Q: The target is the HVO-0163 N-terminal HTH domain-containing protein: MAESLLTSRERVLALVTSQPGLHLRELPRRLGLSLRSVRYHLEGLEESDRVTPHRSGRFARWFAAGAFSTEDRTLISALRVRGQRAILSELLREGPMRFASLEKATGLSSATLVQYLHRLSSDALIEAAEDRRYRLRDPSAIDLRLSLYRERFPDLLADAARQIFDEK

The starting binder is a nanobody: QVQLQESGGGLVQAGGSLRLSCAASGTTISINEVGWYRQAPGKEREFVATITSGGTPYYADSVKGRFTISRDNAKNTVYLQMNSLKPEDTAVYYCAVINPDDEGEDYWGQGTQVTVSS

Predicted complex (target, then binder):
Amino acid sequence: MAESLLTSRERVLALVTSQPGLHLRELPRRLGLSLRSVRYHLEGLEESDRVTPHRSGRFARWFAAGAFSTEDRTLISALRVRGQRAILSELLREGPMRFASLEKATGLSSATLVQYLHRLSSDALIEAAEDRRYRLRDPSAIDLRLSLYRERFPDLLADAARQIFDEK
Amino acid sequence: QVQLQESGGGLVQAGGSLRLSCAASGTTISINEVGWYRQAPGKEREFVATITSGGTPYYADSVKGRFTISRDNAKNTVYLQMNSLKPEDTAVYYCAVINPDDEGEDYWGQGTQVTVSS
Repeated sequence: MAESLLTSRERVLALVTSQPGLHLRELPRRLGLSLRSVRYHLEGLEESDRVTPHRSGRFARWFAAGAFSTEDRTLISALRVRGQRAILSELLREGPMRFASLEKATGLSSATLVQYLHRLSSDALIEAAEDRRYRLRDPSAIDLRLSLYRERFPDLLADAARQIFDEK
Repeated sequence: QVQLQESGGGLVQAGGSLRLSCAASGTTISINEVGWYRQAPGKEREFVATITSGGTPYYADSVKGRFTISRDNAKNTVYLQMNSLKPEDTAVYYCAVINPDDEGEDYWGQGTQVTVSS
């Protein structure tokens, strides 16, 4: 019902608000709009300070303005990328891990793993540890934020819940 | 190696129906978002429909209510049922598997021509 009363621009804002961190190429698929239309509306919404881009990889990810800290936007953006989410999940569960252990645990190619570790490090989510290991920079903060996101943004963690919260 | 083979295109009169198929090998469609894009002459490739790994379909506004996406996981095949076809639906239709790594390339088929005559 509410969707039938919304303009396309209002539909873009509503989706960005309810599902934070979707990237530019994903938004047209969810909205049923052309890429050109979505880009046009995001530009207008950004100019009026209703949305803000987060630029960490190839694609900007979009957030409602004022709704999230920089730390939230960084973490949410990483969680939206399946391989980056898998790395964070393993490090949260197992603690510091070497490259080969991460490669085995995530199933990522060496090239992809190098790329993701670099990005996660640049975003200050992970850091180098002793003995050629990688670790979460602030595991307690990440754990707290994941608990909050699990309740508020069920789409964000739907596939990741078993990896992050499955304890036996 | 991922391979996507479309079939089912052709010439149809306005108001008619076609069913496109896309058989995939080298990837498992049940764990990926898969779907259809189209490109008319002189236009950019545009989204038509996808179905997520969880089974949720999404449609371009221009095809909602007329097109239905589905998949058969046992046959590793995705389908697009196209009803109430219009001349503006004329395009090359491409099957796509959306790379879950947004730094990676999506996978595309060769395309199948759909021509809707008035």

How does it sit on the target?

A: The structures and binding effects described here are all computed, not measured. Numbering runs sequentially along each chain, without an antibody scheme.

The binder faces an arginine-rich surface. Its E33 forms salt bridges with R29 and R30 on a target helix, while its F47, Y58 and I98 pack against R29. In CDR3, P100 rests on target R82, and D102, E103 and D106 pair with target R61, R119 and R25, respectively. This is the initial working design, the one a step must beat for its replacements to be kept.

Q: Binder Y58, in CDR2, lies against target R29 and R30, and binder P100 against target R82. Say the first step makes Y58->D and P100->Y. Gain, loss, or no real change in binding?

A: A large predicted loss, with no reliable pose, so neither is kept. Aspartate may give up the ring's broad contact with the arginines, or tyrosine may disturb a loop shaped by proline.

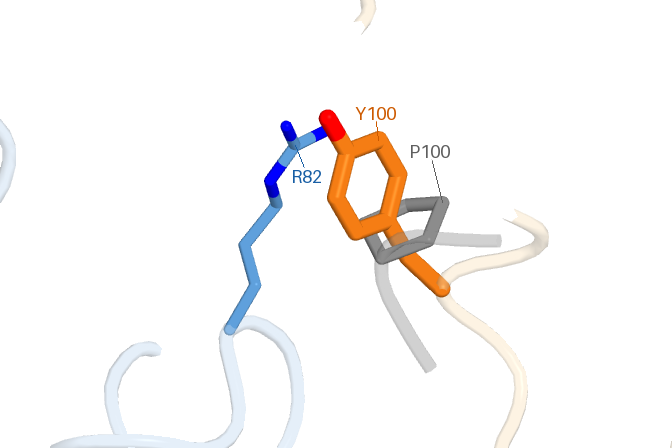
Binder P100->Y overlaid on the earlier pose beside target R82, with the old side chain gray, the new one orange and the target's residue blue. Each close-up shows one of several predicted models, with close polar atoms joined by dashes; the discussion ignores those that don't recur across predictions.

Q: In CDR1, N32 grazes target R82. Binder E103 hydrogen-bonds to target R58's backbone and pairs with target R119, packing against both. Is binding increased, decreased, or unchanged by N32->D with E103->Q?

A: Sharply decreased, the predictions say, and both are dropped. No convincing complex emerges. Glutamine cannot keep the salt bridge, which may matter, but the CDR1 replacement could also be responsible.

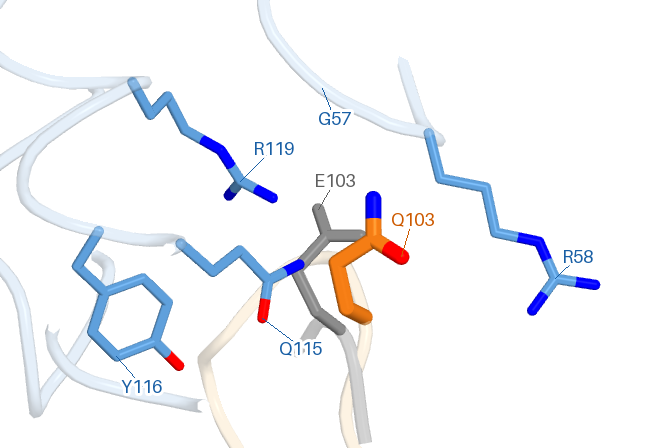
Binder E103->Q with target G57, R58, Q115, Y116 and R119.

Q: Binder E33, in CDR1, bridges target R29 and R30. Does E33->D undermine what the working design already does well?

A: Yes, it severely undermines predicted binding, so E33 stays. The variant has no dependable pose. Aspartate keeps the charge but is one carbon shorter, which suggests that the acid needs glutamate's reach to engage both arginines.

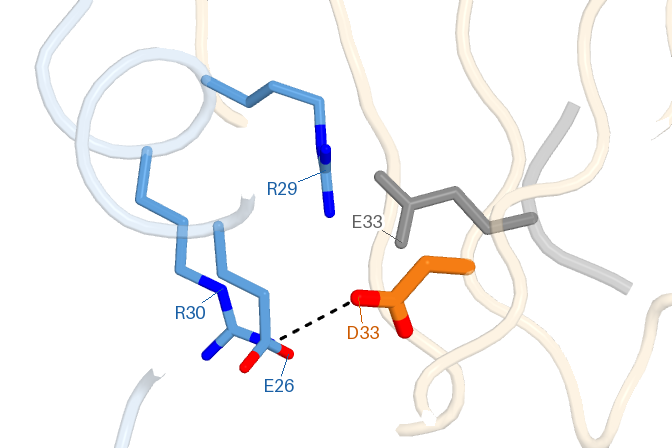
Binder E33->D with target E26, R29 and R30.

Q: Binder Y58 leans on target R29 and R30, and I98, in CDR3, on R29. After Y58->Q and I98->Y, how well does the nanobody bind?

A: Much less well than before, by prediction, and the pair is discarded. Its placement is uncertain. Both replacements alter the surface around target R29, so removing one ring or crowding in another may spoil the fit.

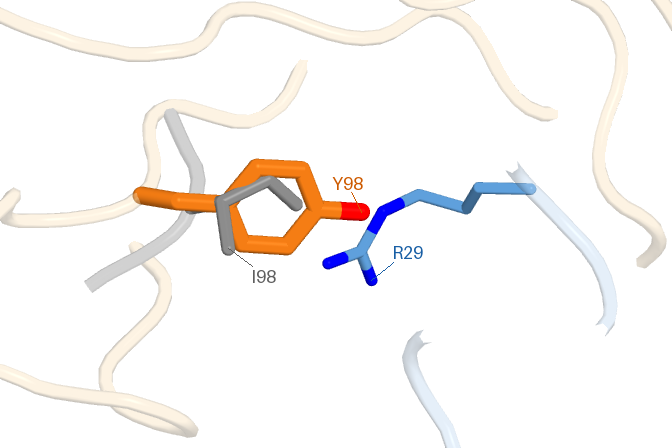
Binder I98->Y overlaid on the earlier pose beside target R29.

Q: Binder D102 forms a salt bridge with target R61. Suppose D102->Q goes in alone. Gain, loss, or no real change?

A: A predicted gain, and Q102 joins the working design. It hydrogen-bonds to target R61, packs against target H23 and bonds through its backbone to target R25. The longer, neutral side chain seems to fit well enough to offset losing both its own salt bridge and the one between binder E103 and target R119.

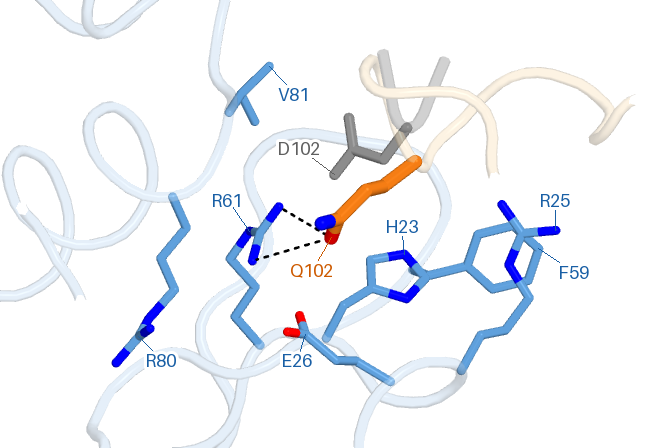
Binder D102->Q with target residues including H23, R25, E26 and R61.

Q: In CDR2, S53 now hydrogen-bonds to target D159, and Y58 rests on target R30. How would you classify S53->Y with Y58->M: binding increased, decreased, or unchanged?

A: Computed binding is greatly decreased, and neither carries forward. No trustworthy pose is found. Tyrosine may be too bulky for serine's place, or flexible methionine may be a poor substitute for a flat ring against arginine.

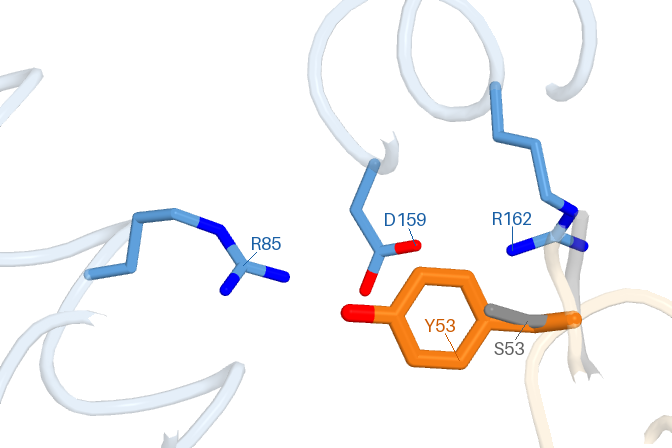
Binder S53->Y overlaid on the earlier pose near target R85, D159 and R162.

Q: With binder Q102 in place, E33 still pairs with target R29 and R30, but also sits near the like charge of target E26. Does E33->D undermine this working design?

A: Yes, predicted binding falls steeply, and glutamate is retained. Again there is no clear pose. Any relief from the nearby acid apparently fails to make up for the shorter reach.

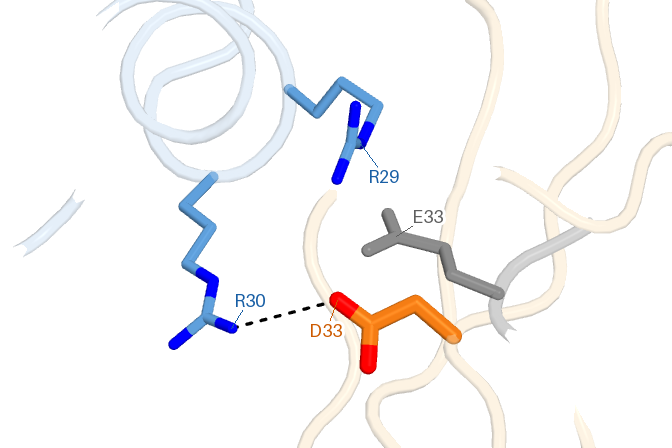
Binder E33->D with target R29 and R30.

Q: Binder S30, in CDR1, has no lasting target contact, and G104, in CDR3, only brushes target R25. After S30->D and G104->P, how well does it bind?

A: It is expected to bind far less well, so both are set aside. The complex is poorly defined, and the old contacts do not explain why. Proline may force CDR3 out of a shape that glycine allows, though this step does not isolate it.

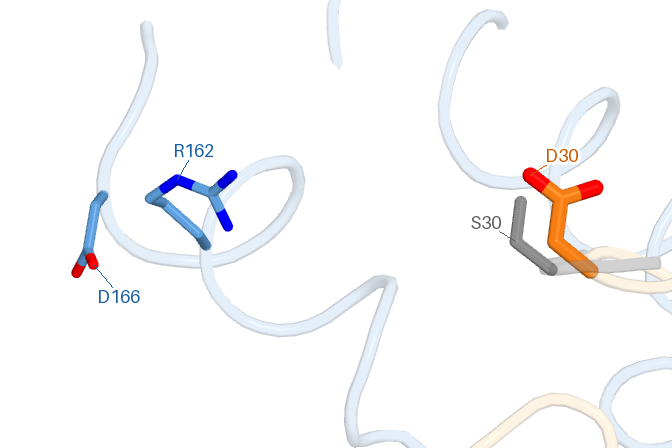
Binder S30->D with target R162 and D166.

Q: In CDR1, I31 packs against target R82 and bonds to it through the backbone, while N32 also hydrogen-bonds to it. Say we introduce I31->N and N32->K. Gain, loss, or no real change?

A: A heavy predicted loss, leaving the working design as it is. The variant cannot be placed with confidence. Asparagine offers less nonpolar surface, and lysine brings positive charge toward an arginine, so either could be the cause.

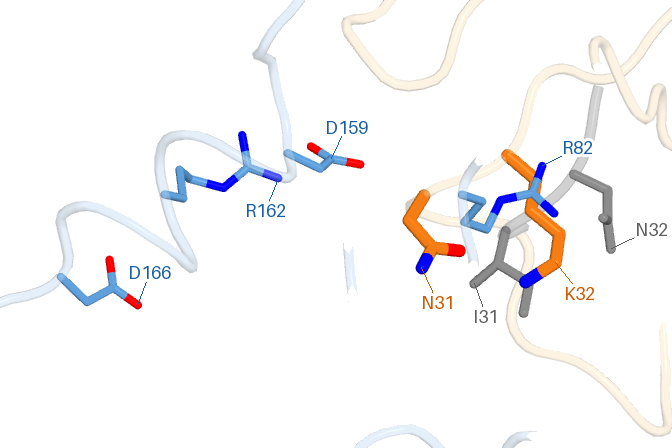
Binder I31->N and N32->K with target R82, D159, R162 and D166.

Q: Binder I31 touches target R82, and D101, in CDR3, lies against target Y116. Do I31->L and D101->E leave binding increased, decreased, or unchanged?

A: Decreased in the predictions, so neither stays. Binder E101 keeps the packing and adds a hydrogen bond to target Y116. Binder L31 retains its backbone bond, but both it and binder P100 stop packing against target R82. That lost packing may outweigh the new bond.

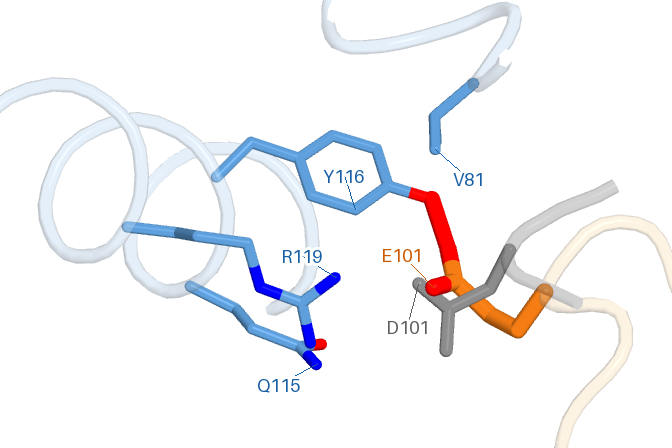
Binder D101->E with target V81, Q115, Y116 and R119.

Q: Binder N32 hydrogen-bonds to target R82. Does N32->Q undermine what the working design does well?

A: No, predicted binding keeps pace, though without a gain N32 remains. Glutamine makes no consistent target contact, and binder P100 and D101 lose their packing against target R82 and Y116. Meanwhile, binder Q102 and E103 gain hydrogen bonds to target R29 and H23, respectively. The changes may roughly cancel.

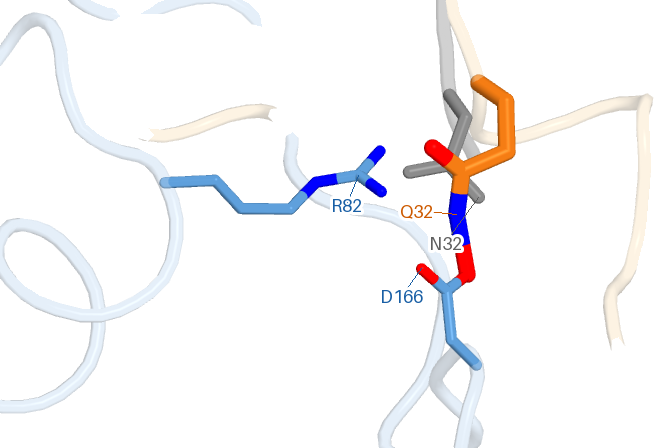
Binder N32->Q with target R82 and D166.

Q: T50, in CDR2, makes only glancing contact with target R29 and R30. After T50->P, how well does the nanobody bind?

A: Far less well, as modelled, so threonine stays. No credible pose appears. Such light contacts hardly explain the drop. More likely, proline, which lacks a backbone hydrogen-bond donor, distorts the strand leading into CDR2.

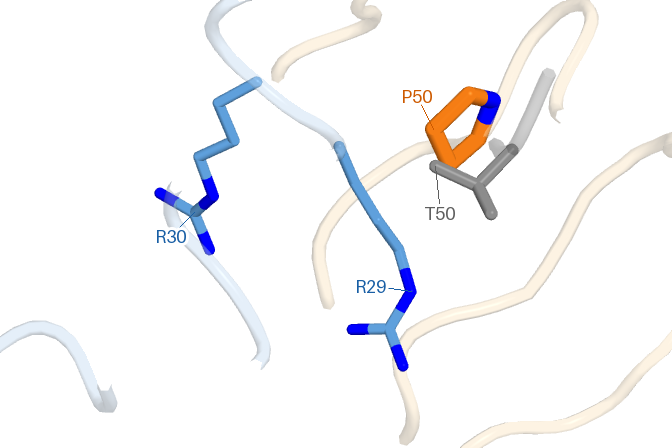
Binder T50->P with target R29 and R30.

Q: Binder I31 and N32 both contact target R82. Suppose the replacements are I31->K and N32->R. Gain, loss, or no real change?

A: A large computed loss, and both are rejected. The binding arrangement is unresolved. Positive side chains beside target R82 plausibly repel it, in addition to changing the existing packing and hydrogen bonding.

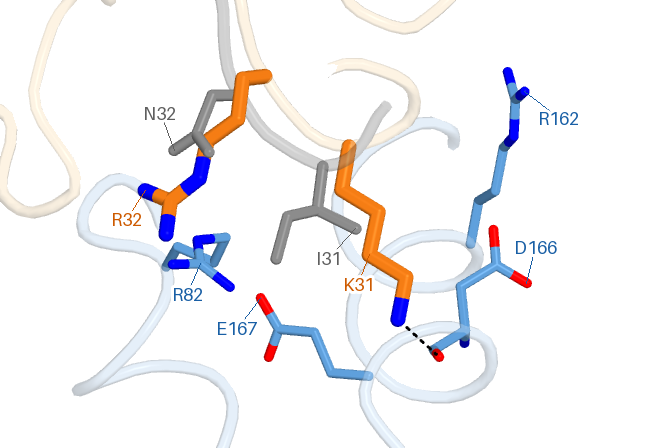
Binder I31->K and N32->R with target R82, R162, D166 and E167.

Q: In CDR3, P100 rests against target R82, and G104 skims target R25. Classify P100->E with G104->L: is binding increased, decreased, or unchanged?

A: Predicted binding is increased, and both enter the working design. Binder E100 forms a salt bridge with target R82, hydrogen-bonds to target Y116 and the G83 backbone, and packs against target V81, R82 and Y116. Binder L104 bonds through its backbone to target R25, while binder Q102 and E103 gain hydrogen bonds to target R29 and H23. Glutamate seems well suited to this cluster of positive charge and hydrogen-bond donors, but its share of the gain cannot be separated from leucine's.

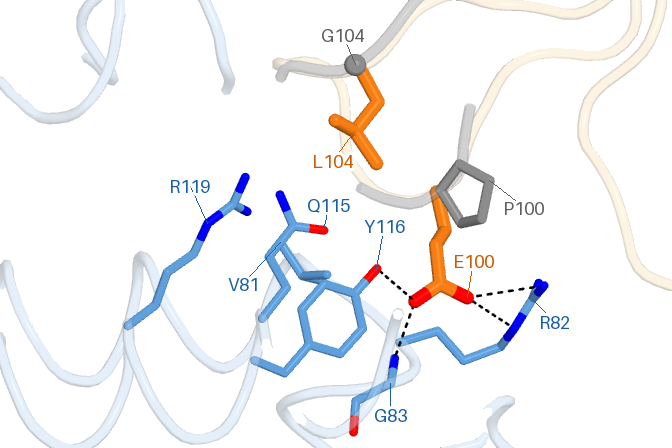
Binder P100->E and G104->L with target residues including V81, R82, G83 and Y116.

Q: G54, in CDR2, has no regular target contact. Binder E103 now packs against target G57 and hydrogen-bonds to target H23 and the R58 and F59 backbones, with its own backbone also bonding to R58. Do G54->L and E103->D undermine the working design?

A: No, they are predicted to build on it, and both are kept. Binder D103 loses the bond from its own backbone, keeps the other contacts and adds packing against target R58. Binder L54 just grazes target A158. The shorter acid may sit more snugly against the target loop, although either replacement could supply the gain.

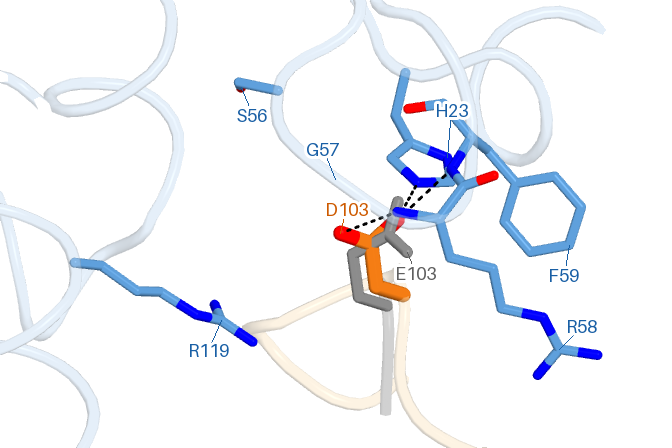
Binder E103->D with target residues including H23, G57, R58 and F59.

Q: Binder I31 still packs against and bonds to target R82, and binder L54 lightly touches target A158. After I31->T and L54->G, how well does it bind?

A: Probably less well than before, according to the predictions, so I31 and L54 stay. Binder T31 keeps only the backbone bond, and G54 has no stable contact. Binder N32 loses its bond to target R82, and binder E100 its packing against target V81.

In return, binder D101 gains contacts with target V81 and Y116, binder Q102 meets target G57, and binder E33 is no longer close to target E26. A looser hold on R82 may outweigh these, but removing leucine could contribute too.

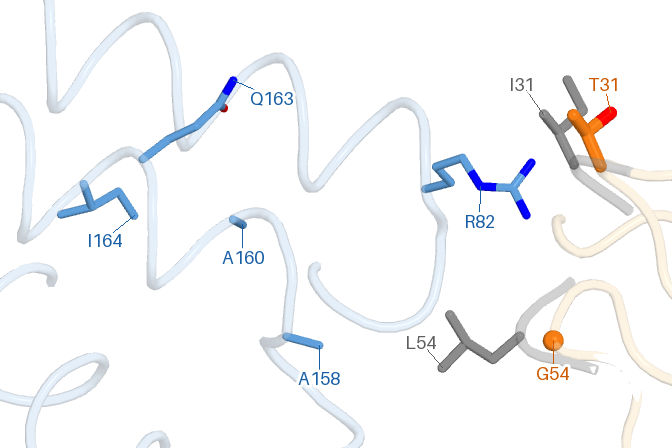
Binder I31->T and L54->G with target R82, A158, A160, Q163 and I164.

Q: Which design comes out best overall?

A: The one carrying G54->L, P100->E, D102->Q, E103->D and G104->L. It has a confidently modelled interface and is predicted to bind far better than the start.

Its sequence is: QVQLQESGGGLVQAGGSLRLSCAASGTTISINEVGWYRQAPGKEREFVATITSLGTPYYADSVKGRFTISRDNAKNTVYLQMNSLKPEDTAVYYCAVINEDQDLEDYWGQGTQVTVSS

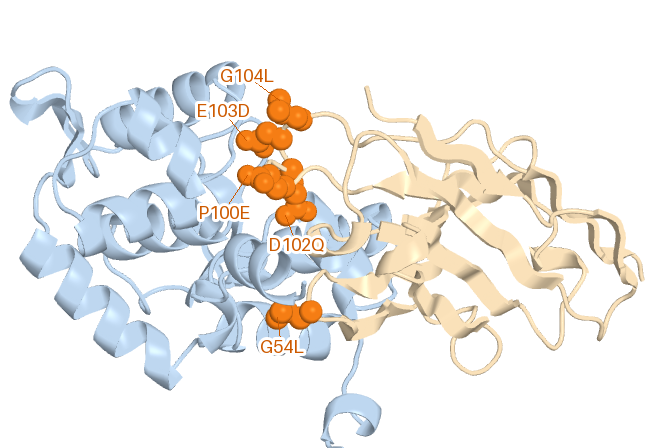
The whole final complex, with the target pale blue, the binder pale orange and side chains that differ from the start as orange spheres.

Q: What does this target want from a binder?

A: The predictions favor acids placed precisely against its arginines, with packing around them. At target R29 and R30, that means binder E33 at full length, flanked by aromatic F47 and Y58 and branched I98. At target R82, they favor nonpolar I31 and acidic E100 on the binder.

Along CDR3, fit appears to matter as much as charge. Neutral Q102 is preferred to aspartate, short D103 bonds to the target's R58 and F59 backbones, and D101, E105 and D106 pair with target R119, R58 and R25. The support for binder E100 with L104, and for D103 with L54, comes only in pairs.

The predictions argue most directly against shortening binder E33 or putting proline at binder position 50. From combined replacements, they also disfavor positive charges at binder positions 31 and 32, losing I31's packing, removing Y58's ring and placing proline at position 104.